# Minibinder mutants against ribosomal-protein-alanine N-acetyltransferase

The target is ribosomal-protein-alanine N-acetyltransferase from Rhodobacterales.

Target sequence: MTVSPNHRIETARLTLRPPTLADVDALFAIFGNKQAMRYWSTAPHANKTNTHKMVARWVARSADSIATYGQPLYLVFERTDSIIGCGGFVAGDETGFILRPDHWGKGYGTEAMRALIPVIFERTGLPQLTADVDPRNAASCALLAKLGFHETHRAKNTFCIDGEWADSVYFALKRP

Starting binder sequence: MLDYRYQLIEDEFTIKDNHRVVAIYDFDKGEVIHNKSDFSDEEVKKIAKEYVASGNYVGFTPRF

All structures and binding effects described here are computed rather than measured.

## R20Y+R63N

The R20Y+R63N mutant is predicted to be strongly deleterious relative to the starting design, which serves as the reference until a mutant improves on it. Binder Arg20, on the third strand, only grazes target Lys156 and Asn157. Binder Arg63, in the C-terminal loop, forms a salt bridge with target Asp132, hydrogen-bonds to Ser168 and the Asp167 backbone, and packs against Trp40, Ser41, Asp134 and Phe159. The mutant cannot be placed reliably on the target. A short, neutral asparagine is unlikely to replace that network, although the two mutations cannot be separated here.

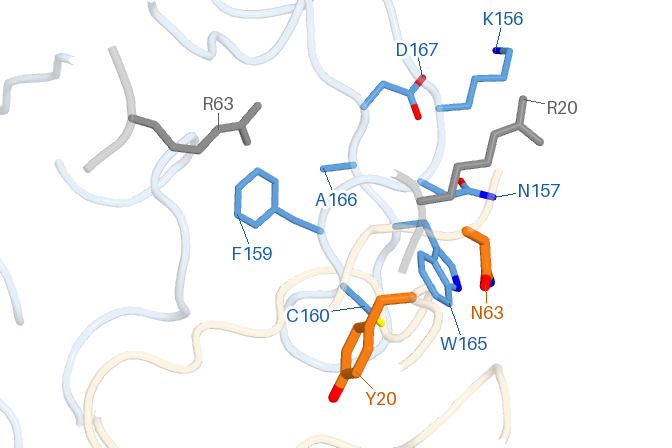
R63N and R20Y, with the mutant overlaid on the earlier pose near target Lys156, Asn157, Phe159 and Asp167; old side chains are gray, new ones orange and target residues blue. Here and below, any dashes link polar atoms that lie close in one sampled model; only those that persist from model to model count as bonds in the text.

## E10H

With E10H, predicted affinity falls sharply. In the reference, binder loop residue Glu10 rests on target Thr42 and hydrogen-bonds to His45. The mutant has no dependable bound pose, suggesting that a bulky, mostly neutral imidazole substitutes poorly for the carboxylate.

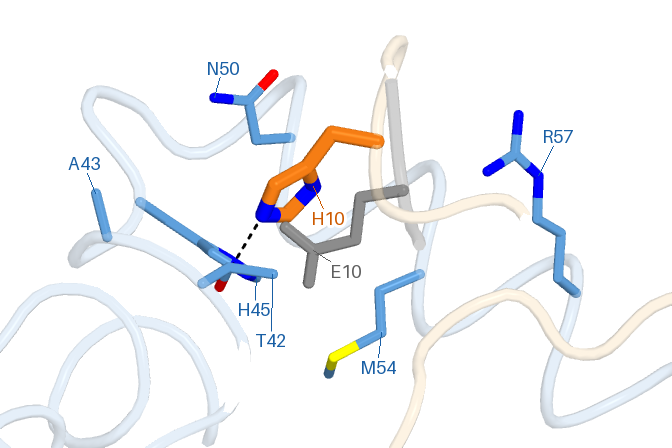
E10H with target Thr42, Ala43, His45 and Asn50.

## V21A+R63I

V21A+R63I is expected to hurt binding severely. Binder Val21, on the third strand, pairs its backbone with target Asn157 and packs against Thr158, Phe159 and Trp165. Alanine offers less nonpolar surface, while isoleucine at binder position 63 can make none of arginine's polar side-chain bonds. Either change could account for the lack of a reliable model of the complex.

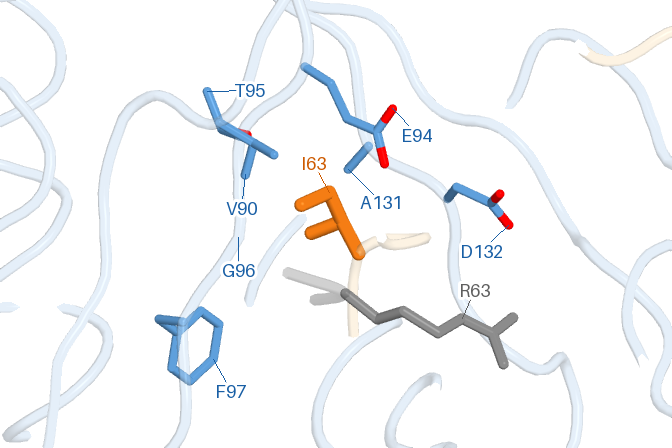
R63I with target Glu94, Gly96, Phe97 and Asp132.

## K16G

Predicted affinity decreases greatly with K16G, and the binding mode becomes uncertain. Binder Lys16, on the second strand, donates a hydrogen bond to the backbone of target Thr158. Glycine removes the donor and, being flexible, may also destabilize the strand.

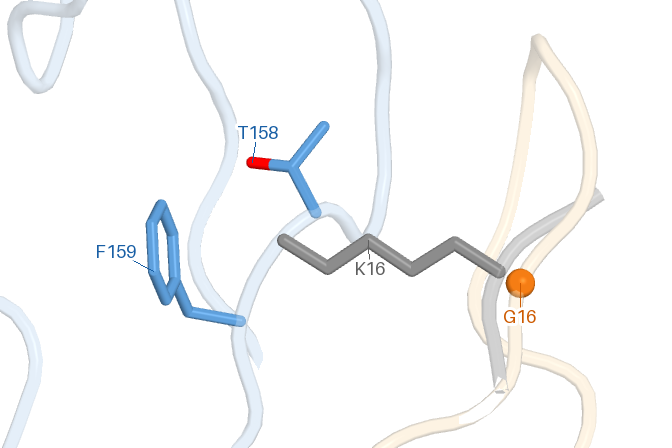
K16G overlaid on the earlier pose, beside target Thr158 and Phe159.

## V58F

V58F is predicted to diminish binding. In the reference, the backbone of binder loop residue Val58 hydrogen-bonds to target Arg57. Phe58 loses this bond and instead packs against target Trp58, Arg61 and Val90, while the backbone of binder Tyr57 gains a bond to target Arg61. The larger ring may shift the loop at a cost that the added packing does not repay.

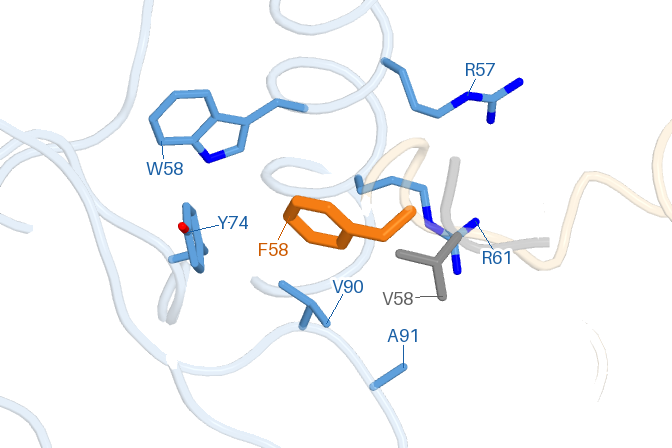
V58F with target Arg57, Trp58, Arg61 and Val90.

## E10H+F64E

The combination E10H+F64E is predicted to be highly deleterious, and no trustworthy pose emerges. The binder's terminal Phe64 fills a largely hydrophobic pocket lined by target Thr95, Gly96, Phe97, Met113, Ala131, Leu143, Leu144 and Leu147, and its backbone bonds to Asp132 and Ser140. Burying a glutamate there should be costly. However, E10H is very damaging alone, so this mutant does not establish the effect of F64E.

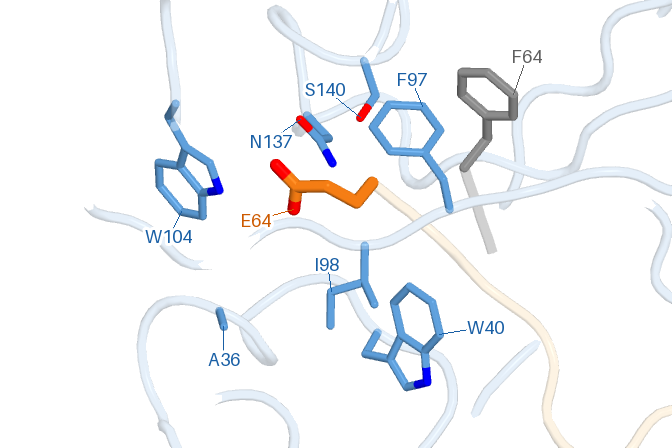
F64E with target Trp40, Phe97, Asn137 and Ser140.

## G55L

G55L lowers predicted affinity steeply. Binder Gly55 lies in a loop and makes only glancing contact with target Arg57, so the contacts do not explain why the mutant lacks a clear binding mode. The loop may need a backbone conformation that glycine adopts more readily than leucine.

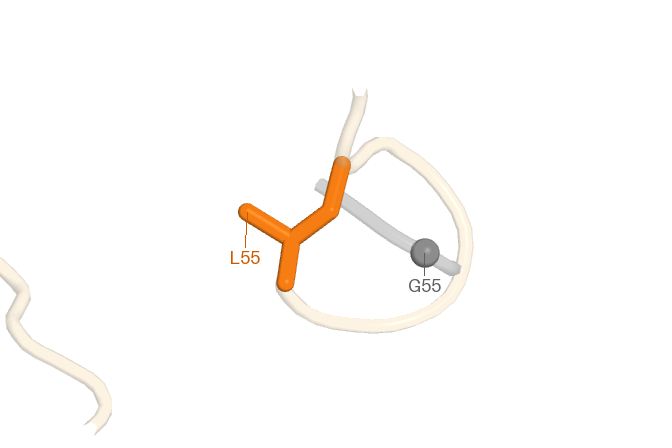
G55L, with no target residue near enough to be drawn.

## E10R

E10R is expected to hurt substantially. It reverses the charge of the binder residue that contacts target Thr42 and His45, and the complex is no longer modelled with confidence. Together with E10H, this suggests that the site prefers an acidic hydrogen-bond acceptor to a larger, basic side chain.

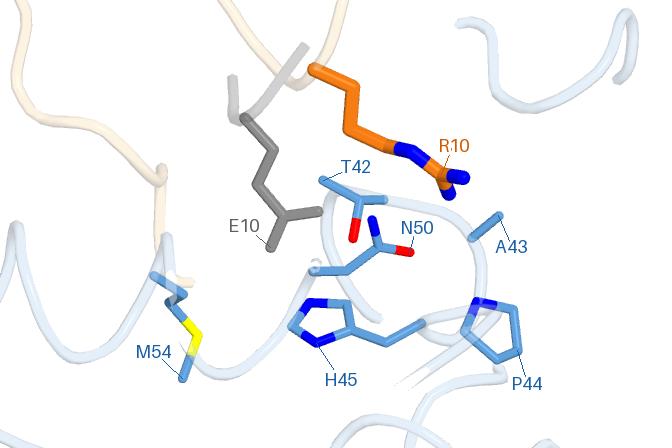
E10R with target Thr42, Pro44, His45 and Asn50.

## E12Q

Predicted affinity increases with E12Q. Binder residue 12, on the second strand, just brushes target Cys160 as either glutamate or glutamine, so direct contacts do not account for the gain. Removing a negative charge could improve longer-range electrostatics or the binder's own stability. This mutant becomes the reference.

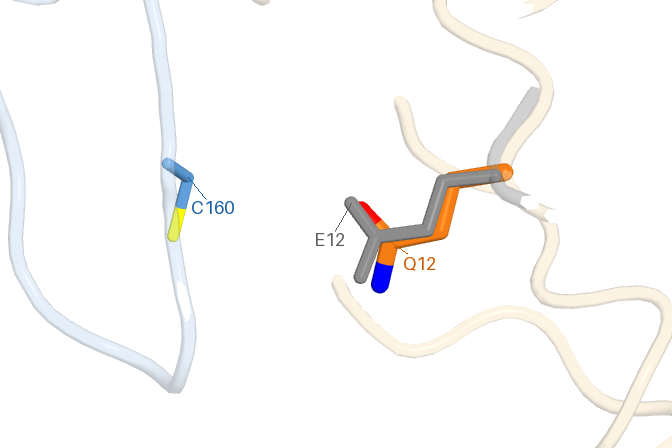
E12Q beside target Cys160.

## R63K

R63K is predicted to diminish binding drastically. In the current reference, binder Arg63 forms salt bridges with both target Asp132 and Asp134. Lys63 keeps the backbone pairing with target Phe97 and much of the packing, but loses the salt bridges and the hydrogen bonds to Ser168 and the Asp167 backbone. Positive charge alone appears insufficient: the site probably needs the reach and multiple donors of the guanidinium group.

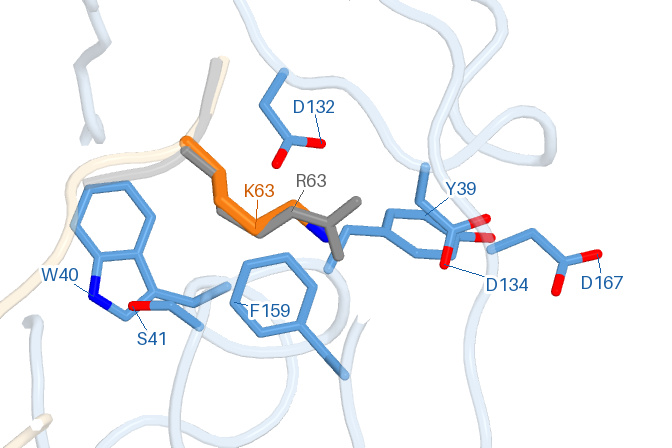
R63K with target Trp40, Asp132, Asp134 and Asp167.

## T61Y

T61Y is predicted to be beneficial. Binder Thr61, in the C-terminal loop, bonds through its backbone to target Ser41 and packs against Phe159. Tyr61 retains both interactions, extends the packing to Ser41, Glu94 and Asp132, and hydrogen-bonds to Glu94 and Asp132. Binder Arg63 also gains a bond to the target Val133 backbone, and binder Phe60 now touches target Arg61. A ring tipped with a hydroxyl plausibly suits this mix of aromatic and acidic neighbors. The reference now carries E12Q+T61Y.

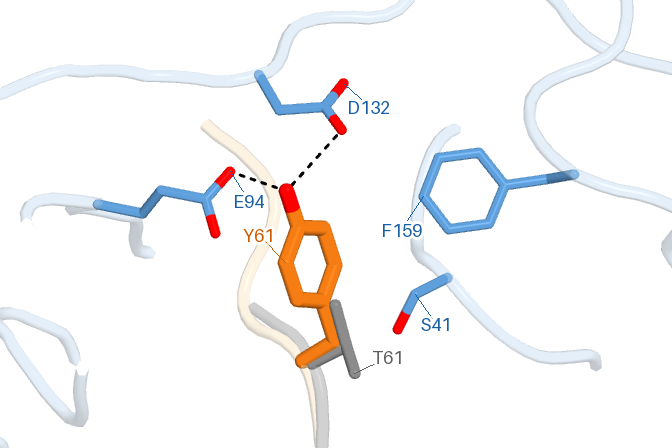
T61Y with target Ser41, Glu94, Asp132 and Phe159.

## I9S

With I9S, predicted affinity falls markedly. Binder loop residue Ile9 packs against target Ser41, Thr42 and Phe159, whereas the serine mutant has no well-defined pose. In this background, a small polar side chain probably leaves that packing unreplaced.

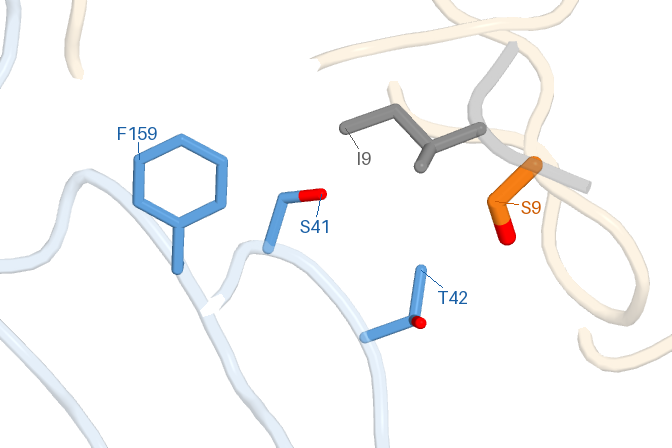
I9S with target Ser41, Thr42 and Phe159.

## R63Q

R63Q is expected to hurt binding. Binder Gln63 preserves the backbone pairing with target Phe97, packs against Trp40, Ser41 and Phe159, and hydrogen-bonds to Asp132 and the Ser41 backbone. It gives up arginine's salt bridges and its bonds to Val133, Asp167 and Ser168. The amide's own hydrogen bonds may explain why the penalty is milder than for lysine, although the two mutants have different references.

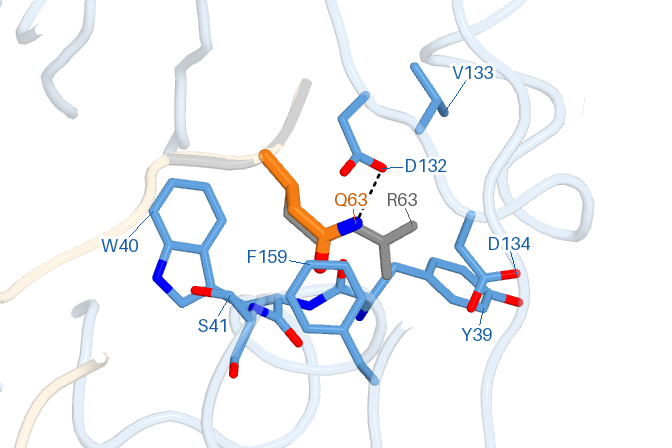
R63Q with target Ser41, Asp132, Val133 and Asp134.

## I9S+H34Y

I9S+H34Y is predicted to boost binding. Binder Ser9 leaves the surface that isoleucine covered, hydrogen-bonding instead to target His45 and packing against His45 and Asn50. On the binder's fourth strand, Tyr34 packs against target Trp165, as histidine did. Elsewhere, binder Arg5 gains a salt bridge with target Glu94, and binder Gln7 gains hydrogen bonds to target Ser41. Binder Glu10 loses contact with target His45, and binder His19 with target Ala155.

Because I9S alone is deleterious against the same reference, its effect evidently depends on residue 34. The unchanged Trp165 contact does not explain this dependence, and H34Y is not tested alone. Both mutations join the reference.

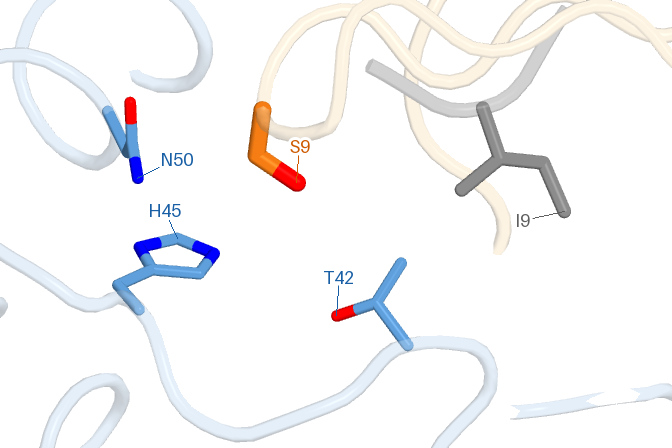
I9S, with the earlier binder overlaid on the new pose, near target Thr42, His45 and Asn50.

## F60D

F60D is predicted to be roughly neutral. Binder loop residue Phe60 packs against target Met54, Arg57, Trp58, Tyr74 and Val90, of which Asp60 retains only Met54. Binder His19 regains contact with target Ala155, while binder Val58 loses contact with target Ala91. These contacts do not explain why losing so much packing is tolerated, although nearby target arginines might favor a negative charge. The reference keeps Phe60.

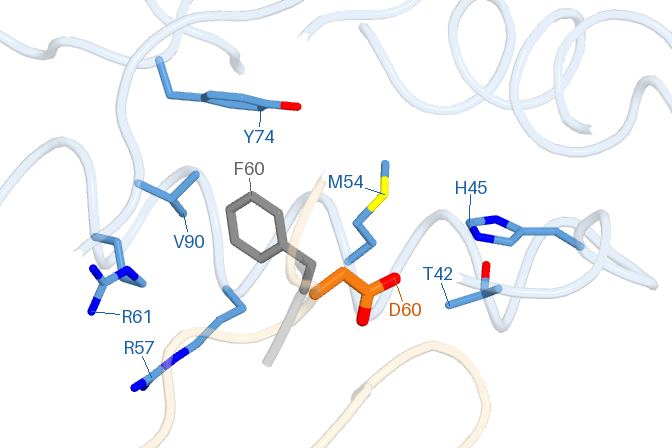
F60D with target Met54, Arg57, Arg61 and Tyr74.

## R5N

Predicted affinity decreases dramatically with R5N. Binder Arg5, on the first strand, forms a salt bridge with target Glu94 that the shorter, uncharged asparagine cannot make. The mutant yields no credible pose, suggesting that this ion pair helps hold the current arrangement.

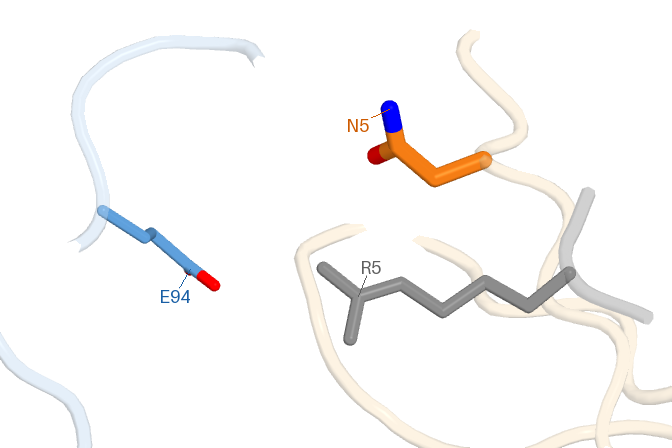
R5N overlaid on the earlier pose, beside target Glu94.

## R63K

Applied to the present reference, R63K is again predicted to be strongly deleterious. Binder Lys63 packs against target Trp40, Ser41, Asp132, Val133 and Phe159 and keeps its backbone pairing with Phe97. The salt bridges to Asp132 and Asp134 and the bonds to Asp167 and Ser168 disappear as before, reinforcing the inference that arginine's geometry matters.

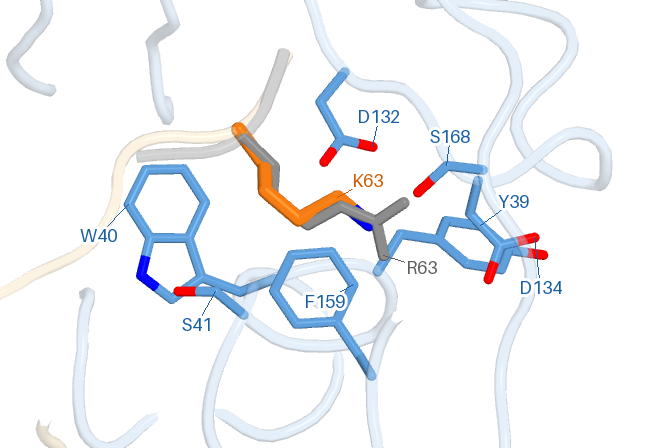
R63K with target Trp40, Asp132, Asp134 and Ser168.

## Final design

The best design carries I9S+E12Q+H34Y+T61Y. It is predicted to bind far better than the starting design, and its interface is modelled with confidence.

Final binder sequence: MLDYRYQLSEDQFTIKDNHRVVAIYDFDKGEVIYNKSDFSDEEVKKIAKEYVASGNYVGFYPRF

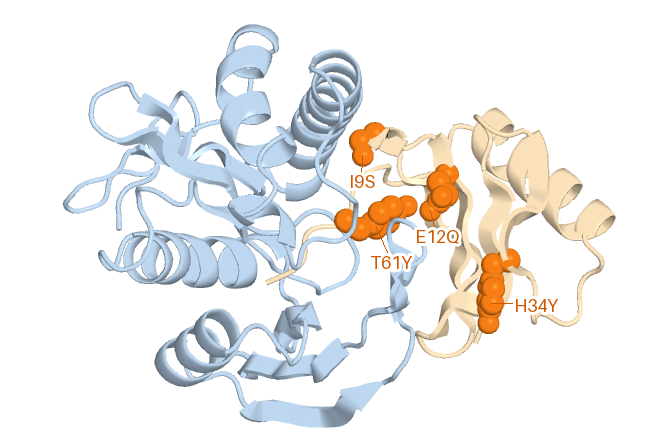
The final complex, with the target in pale blue, the binder in pale orange and side chains that differ from the start as orange spheres.

## What the predictions favor

The predictions favor a binder anchored by its C-terminal loop. Position 63 needs arginine to engage target Asp132, Asp134, Asp167 and Ser168, and even lysine is a poor substitute. Binder Phe64 fills the hydrophobic pocket around target Phe97, Met113 and Leu143, which argues for a large nonpolar side chain, though no single mutant tests this. Tyrosine is preferred to threonine at binder position 61, but its side-chain contacts do not persist in the final model, leaving the reason uncertain.

Around this anchor, the models favor binder Arg5 opposite target Glu94, an acidic residue 10 beside target Thr42, and a hydrogen-bond donor such as Lys16 facing the target Thr158 backbone. Binder Val21 supplies backbone pairing and nonpolar packing along target Asn157 to Phe159. Glutamine is preferred to glutamate at binder position 12, and Ser9 is favored only together with Tyr34.

Changes to avoid are replacing binder Arg5 or Arg63, placing histidine or arginine at position 10, removing the Lys16 side chain, and adding bulk at Gly55 or Val58. Contact area alone is a poor guide to predicted affinity: binder position 60 tolerates losing most of its packing, while the barely engaged Gly55 is sensitive to mutation.